Student: The target is CutA, a divalent-cation tolerance protein from the PVC group of bacteria. Its sequence: MGVERSDAASAPASDEALVVLVTAPDLAVADRLAADLVQRRIAACVNLVEGVTSVYRWEGQVQRAAEVLMVVKTVRARLRELEAFLGAEHPYEVPECVALAPAHVAGPYLGWLRDATRP

The starting nanobody: QVQLVETGGGLVQPGGSLRLSCTASGFTFSSYYMNWVRQAPGKGLEWLSGIFRVTGYGYYADSVKGRFTISRDNAKNTLYLQMNSLQPDDTAVYFCARLRRKGFRAILDYWGQGTQVTVSS

Numbering each chain sequentially, where is the site?

Tutor: It centres on target residues Gly87 to Val94, a helix end and the following loop. On one side lies the helix carrying Arg32 and Asp36, and on the other a strand bearing Tyr56 and Trp58. All structures and outcomes here are computed, with no experimental confirmation.

Student: What is the predicted binding consequence of the nanobody edits Arg53→Tyr/Gly103→Phe?

Tutor: Decline. Binder Arg53 hydrogen-bonds to the backbone of target Ala88, while Gly103 pairs backbone to backbone with target Glu93 and Val94. Aromatic rings may disrupt these close approaches, but the variant cannot be placed reliably, so its contacts are unknown.

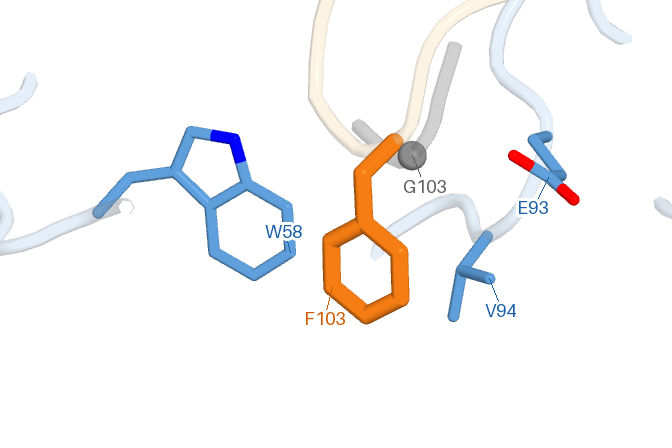
Gly103→Phe beside target Trp58, Glu93 and Val94, with the old side chain gray, the new one orange and target residues blue. In every panel, a dashed line is a polar contact in that particular model; the description keeps to bonds found in a majority of the models.

Student: Before I order Arg53→Lys/Tyr59→Asn/Arg101→Ile, is it expected to hurt binding?

Tutor: Yes, predicted binding suffers. Binder Arg101 hydrogen-bonds to the target backbone at Gly87, His90 and Tyr92, which isoleucine's side chain cannot do. Asparagine also offers less surface than Tyr59 lays against the target helix. Either loss could matter.

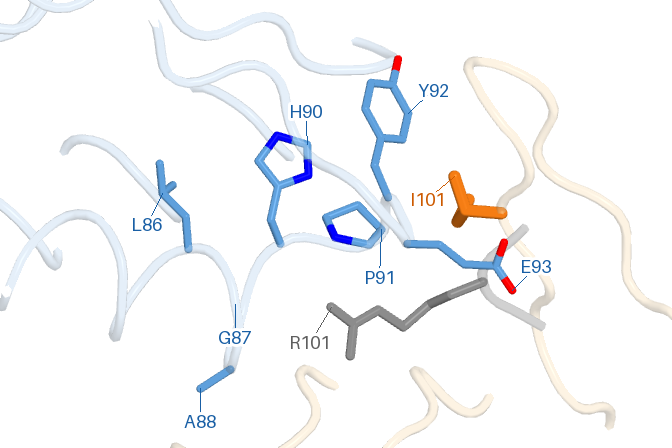
Arg101→Ile beside target Gly87, His90 and Tyr92.

Student: For Tyr33→His/Thr55→Ser/Arg101→Lys, which way does modelled binding move?

Tutor: Downward. Binder Tyr33 and Thr55 both hold target Glu89. Lysine keeps Arg101's charge but lacks its broad guanidinium group, so it may bridge backbone oxygens less well. With no dependable structure, that remains an inference.

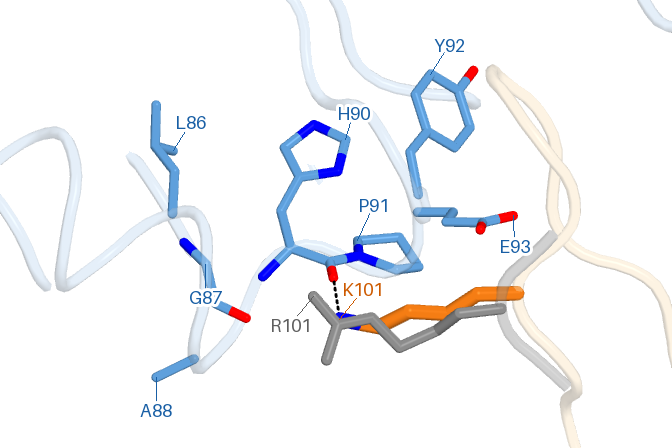
Arg101→Lys beside target Gly87, His90 and Tyr92.

Student: Briefly, how does Arg53→Tyr/Gly103→Arg change binding?

Tutor: It erodes predicted binding. Arginine at binder position 103 might seem a partner for target Glu93, yet no convincing complex emerges. Both variants containing Tyr53 also enlarge Gly103, so the two effects cannot be separated.

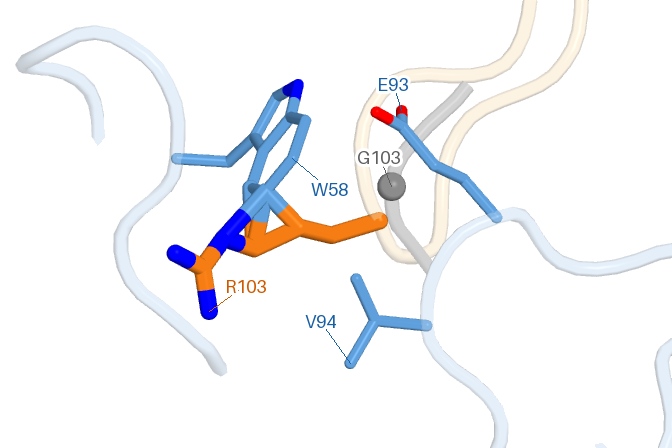
Gly103→Arg near target Trp58, Glu93 and Val94.

Student: Is Phe52→Ile/Tyr57→Asn/Gly58→Asn an improvement or a regression over the working design?

Tutor: A predicted regression. Binder Phe52 rests against target Arg32, Leu33 and Glu89, and Tyr57 against Arg32 and Asp36, while Gly58 only grazes Arg32. Removing both rings plausibly leaves this helix poorly covered.

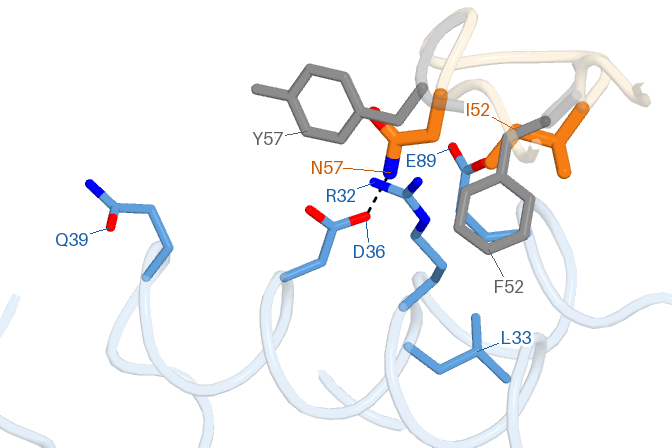
Phe52→Ile/Tyr57→Asn near target Arg32, Leu33, Asp36 and Glu89.

Student: Will Phe52→Arg/Tyr59→Ala/Lys102→Leu let the binder engage more strongly?

Tutor: No, less strongly, by prediction. Leucine cannot keep binder Lys102's salt bridge to target Glu59, and alanine removes the ring covering target Ala28, Val29 and Arg32. The new arginine might also repel Arg32, though the arrangement is unresolved.

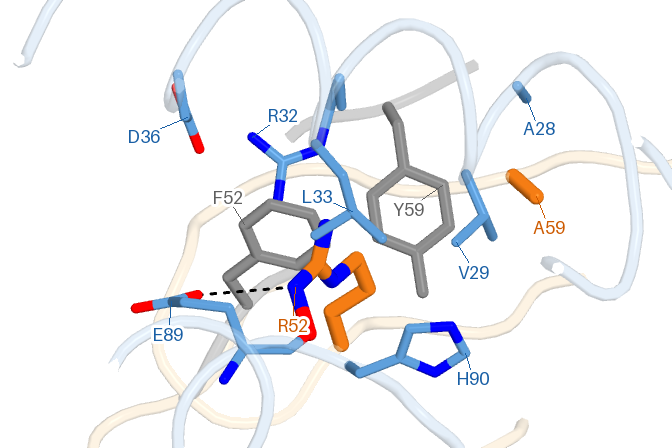
Phe52→Arg/Tyr59→Ala near target Ala28, Val29, Arg32 and Glu89.

Student: What direction does binding take with Arg53→Lys/Gly58→Glu/Phe104→Asn?

Tutor: Downward: computed binding deteriorates. Binder Phe104 nestles among target Tyr56, Trp58 and Tyr92. A small polar amide probably suits that aromatic patch poorly, although the accompanying edits may contribute.

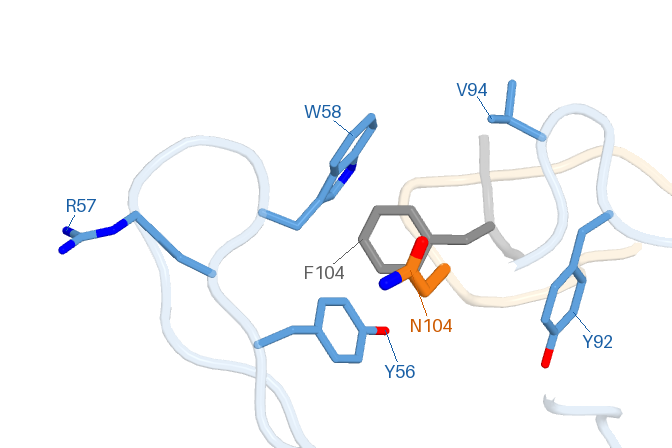
Phe104→Asn beside target Tyr56, Trp58 and Tyr92.

Student: Would Tyr57→Leu/Tyr59→Leu/Leu99→Gly hurt binding?

Tutor: Yes, it is expected to suffer. The binder's two tyrosines lie against target Arg32, and branched leucines may not reproduce their flat surfaces. Glycine also removes the side chain with which binder Leu99 meets target Pro91.

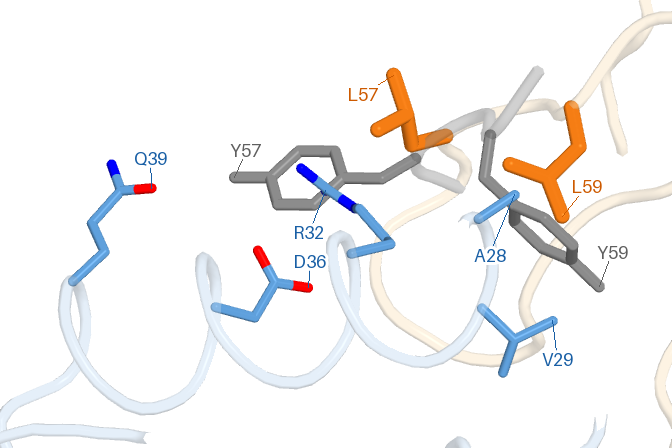
Tyr57→Leu/Tyr59→Leu along target Ala28, Val29, Arg32 and Asp36.

Student: Give me a verdict on the prediction on Tyr33→Arg/Tyr57→Leu/Arg101→Lys.

Tutor: Decline. Binder Tyr33 and Arg101 both touch target Pro91 and hydrogen-bond to the nearby backbone. Their replacements can donate hydrogen bonds too, but perhaps with unsuitable geometry, and Tyr57's ring disappears at the same time.

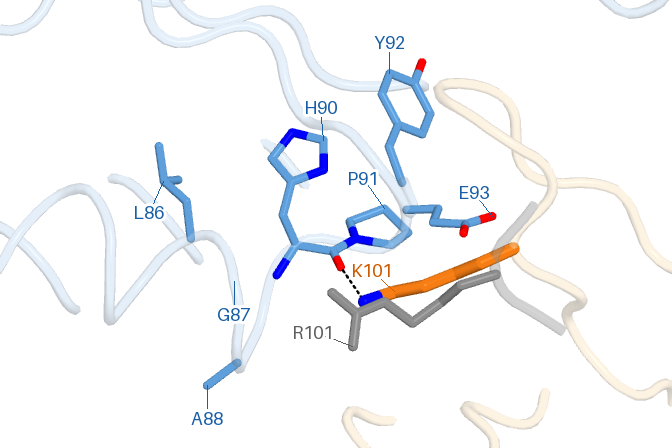
Arg101→Lys against target Gly87, His90, Pro91 and Tyr92.

Student: What does Phe52→His/Arg105→Asn do?

Tutor: It weakens modelled binding. Binder Arg105 only brushes the target here, so suspicion falls on position 52, where histidine is more polar beside target Leu33. Neither edit is tested alone, however.

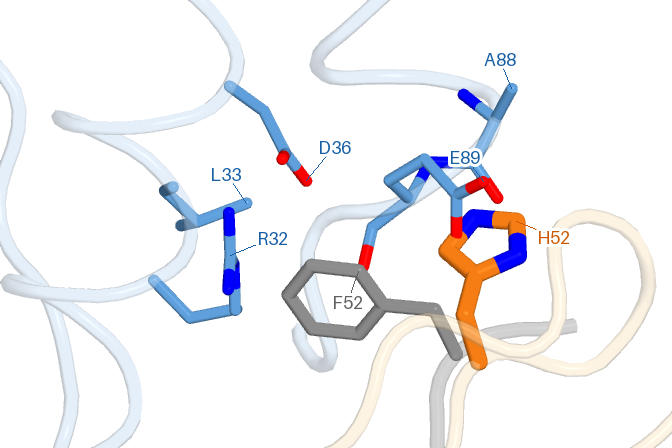
Phe52→His, laid onto the earlier design's pose, near target Arg32, Leu33 and Glu89.

Student: Does Tyr57→Ser/Gly103→Pro count as an improvement or a regression?

Tutor: A predicted improvement, and it replaces the start as the working design. Binder Ser57 still touches target Arg32 and now hydrogen-bonds to Asp36. Pro103 leans on target Trp58 and keeps the backbone bond to Val94, while the backbone bond to Glu93 passes to binder Lys102, which loses its salt bridge. Binder Tyr33 also gains a bond to the backbone of target Ala88. Proline may steady CDR3 in a useful shape, but the edits share the credit.

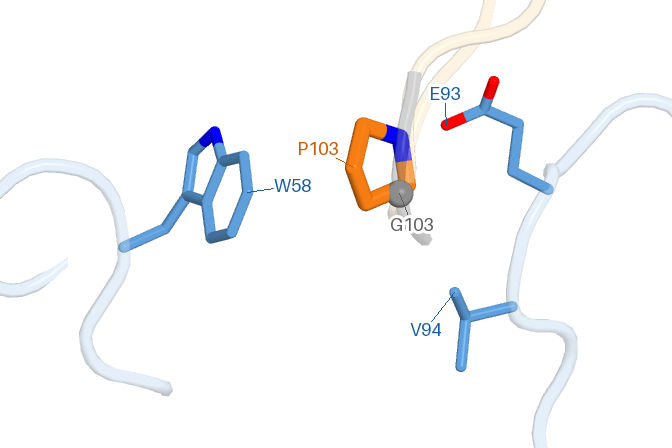
Gly103→Pro beside target Trp58, Glu93 and Val94.

Student: Will Phe52→Leu/Ser57→Glu/Phe104→Met make that design engage more strongly?

Tutor: No, far less strongly in the prediction. Glutamate would put a negative charge where binder Ser57 bonds to the acidic target Asp36. The binder also loses rings against target Leu33 and Trp58, and hydrophobic character alone may not replace their shape.

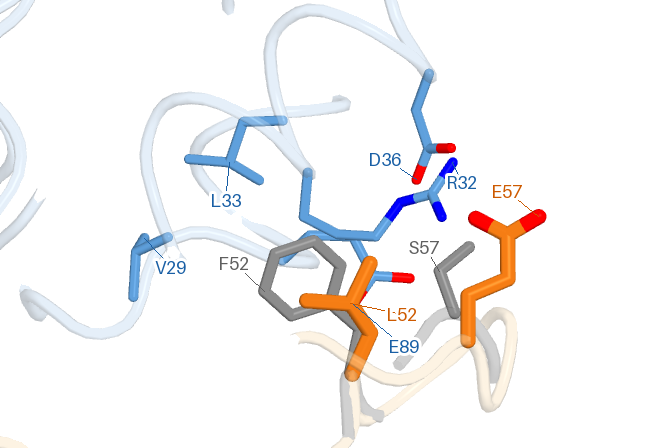
Phe52→Leu/Ser57→Glu near target Arg32, Leu33 and Asp36.

Student: How would you sum up Phe52→Tyr/Thr55→Glu/Lys102→His?

Tutor: A steep predicted decline. Binder Thr55 hydrogen-bonds to target Glu89, so glutamate there probably sets like charges together. Tyrosine adds a hydroxyl near target Leu33. Binder Lys102 bonds to target Glu93 through its backbone, which says little about histidine's effect.

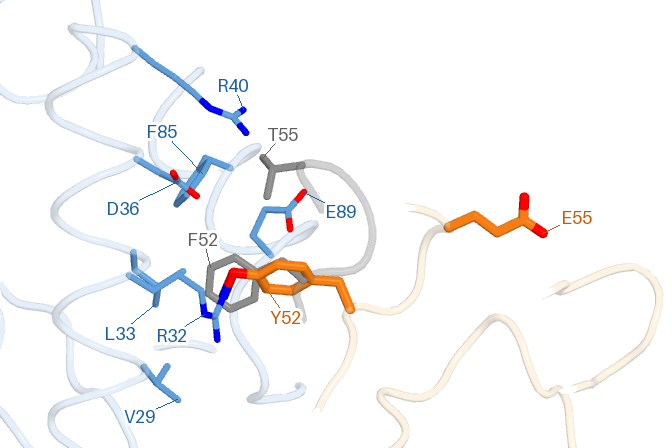
Phe52→Tyr/Thr55→Glu near target Arg32, Leu33 and Glu89.

Student: Before Thr55→His/Arg105→Leu goes on the order sheet, does it hurt binding?

Tutor: Yes, computed binding suffers badly. Histidine may be too bulky to replace binder Thr55's hydroxyl beside target Glu89. Binder Arg105 only skims target Pro91 and Tyr92, so its contacts offer little explanation.

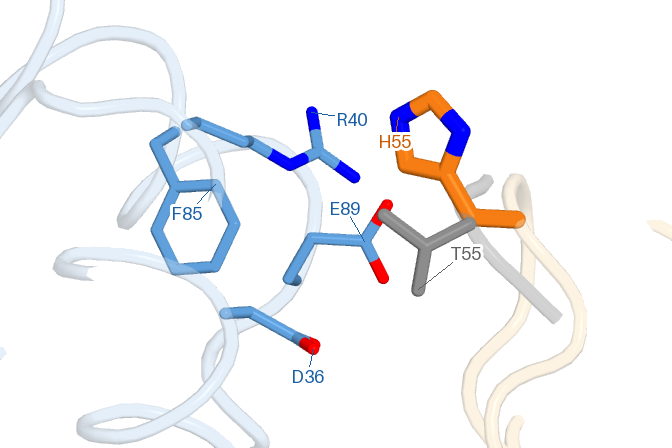
Thr55→His among target Asp36, Arg40, Phe85 and Glu89.

Student: Which way does binding go with Tyr33→Gln/Val54→Thr/Leu99→Asp?

Tutor: Sharply downward, as modelled. Binder Tyr33 and Leu99 both cover target Pro91, and Val54 touches Glu89. All three become more polar, and a charged aspartate against proline's nonpolar ring seems especially costly, though no trustworthy structure shows this.

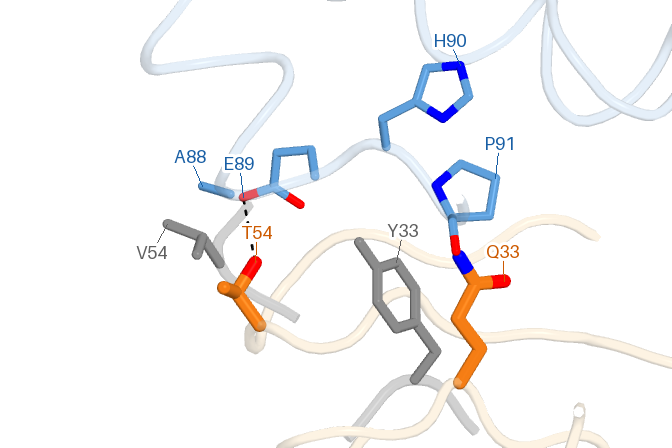
Tyr33→Gln/Val54→Thr beside target Ala88, Glu89, His90 and Pro91.

Student: Explain briefly how Tyr33→His/Val54→Ala/Thr55→Ser changes binding.

Tutor: It greatly boosts predicted binding, and this becomes the working design. Binder His33 still touches target Glu89 and Pro91 and bonds to Glu89's backbone, but loses tyrosine's bonds to Ala88 and His90. Ala54 and Ser55 keep their hydrogen bonds to Glu89 while no longer pressing against it.

Lost contacts do not explain a gain; perhaps smaller side chains let the loops settle better. His33 and Ser55 also appear in the poorer variant with Arg101→Lys, which casts suspicion on that lysine, although the backgrounds differ.

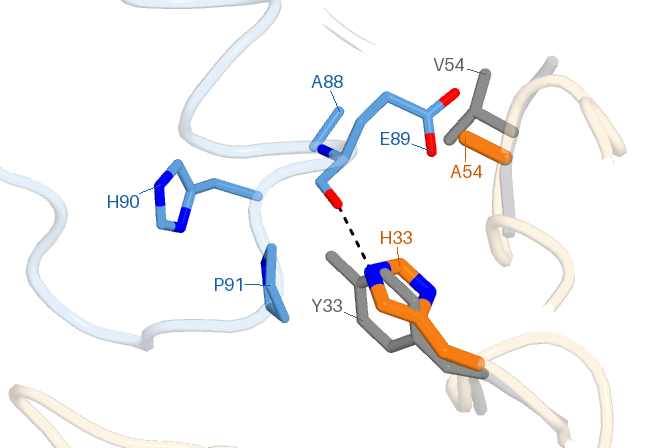
Tyr33→His/Val54→Ala beside target Ala88, Glu89, His90 and Pro91.

Student: Is Arg53→Lys/Ala106→Ser an improvement or a regression?

Tutor: Neither; it is predicted to perform on par and is not carried forward. Binder Lys53 retains arginine's bond to the backbone of target Ala88 but drops the one to Gly87. Ser106 meets target Pro91 as alanine does. This suggests that the earlier Lys53 variants may suffer mainly from their other edits.

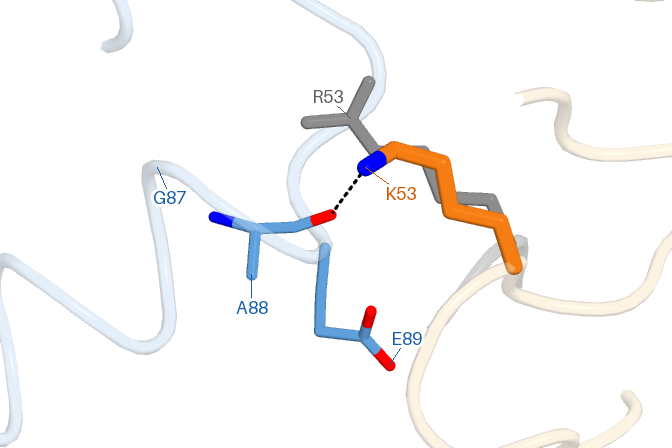
Arg53→Lys beside target Gly87, Ala88 and Glu89.

Student: Will Phe52→Tyr/Tyr59→Asp/Arg105→Ala give stronger engagement?

Tutor: No, much weaker engagement is predicted. In the working design, binder Arg105 now lies against target Trp58 and hydrogen-bonds to Gln63, contacts alanine is unlikely to keep. Aspartate removes Tyr59's ring from the target helix, and Tyr52 may crowd target Leu33. Their separate shares are unknown.

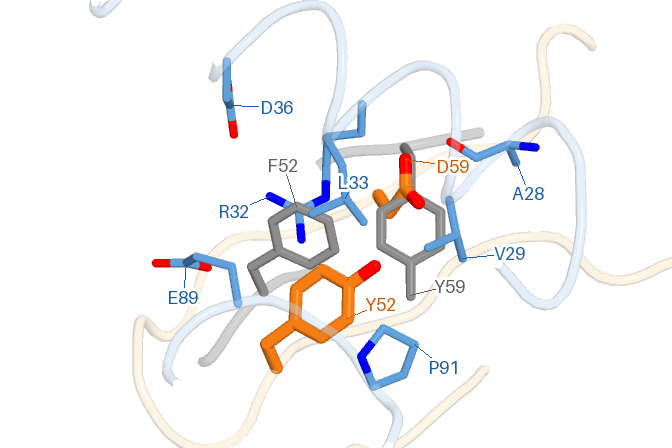
Phe52→Tyr/Tyr59→Asp near target Ala28, Val29, Arg32 and Leu33.

Student: Which design ranks best overall?

Tutor: The one carrying Tyr33→His/Val54→Ala/Thr55→Ser/Tyr57→Ser/Gly103→Pro. It ranks far above the start, with moderate confidence in its predicted interface. Its sequence: QVQLVETGGGLVQPGGSLRLSCTASGFTFSSYHMNWVRQAPGKGLEWLSGIFRASGSGYYADSVKGRFTISRDNAKNTLYLQMNSLQPDDTAVYFCARLRRKPFRAILDYWGQGTQVTVSS

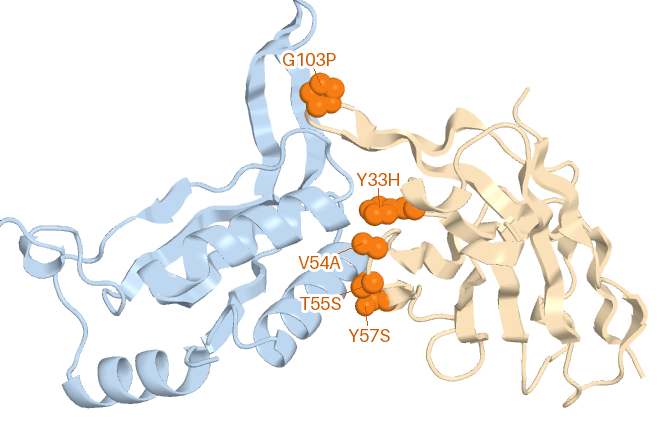
The whole final complex, with the target pale blue, the binder pale orange and side chains that differ from the start as orange spheres.

Student: What does this target want from a binder?

Tutor: Around target Glu89, the predictions favor compact residues that preserve hydrogen bonds: binder His33, Ala54 and Ser55 together. Along the neighbouring target backbone they favor Arg101 and either arginine or lysine at binder position 53, with Leu99 and a small residue at 106 covering target Pro91.

On the target's Arg32 helix, they favor the rings of binder Phe52 and Tyr59, plus Ser57's hydroxyl for target Asp36. Around target Trp58, they favor binder Pro103 and aromatic Phe104, flanked by Lys102 and Arg105.

They disfavor variants that replace binder Phe52, Tyr59, Arg101 or Phe104, put large side chains at 55 or 103, or bring acids to 55, 57, 59 or 99. Because every variant combines edits, each preference for a single position remains an inference.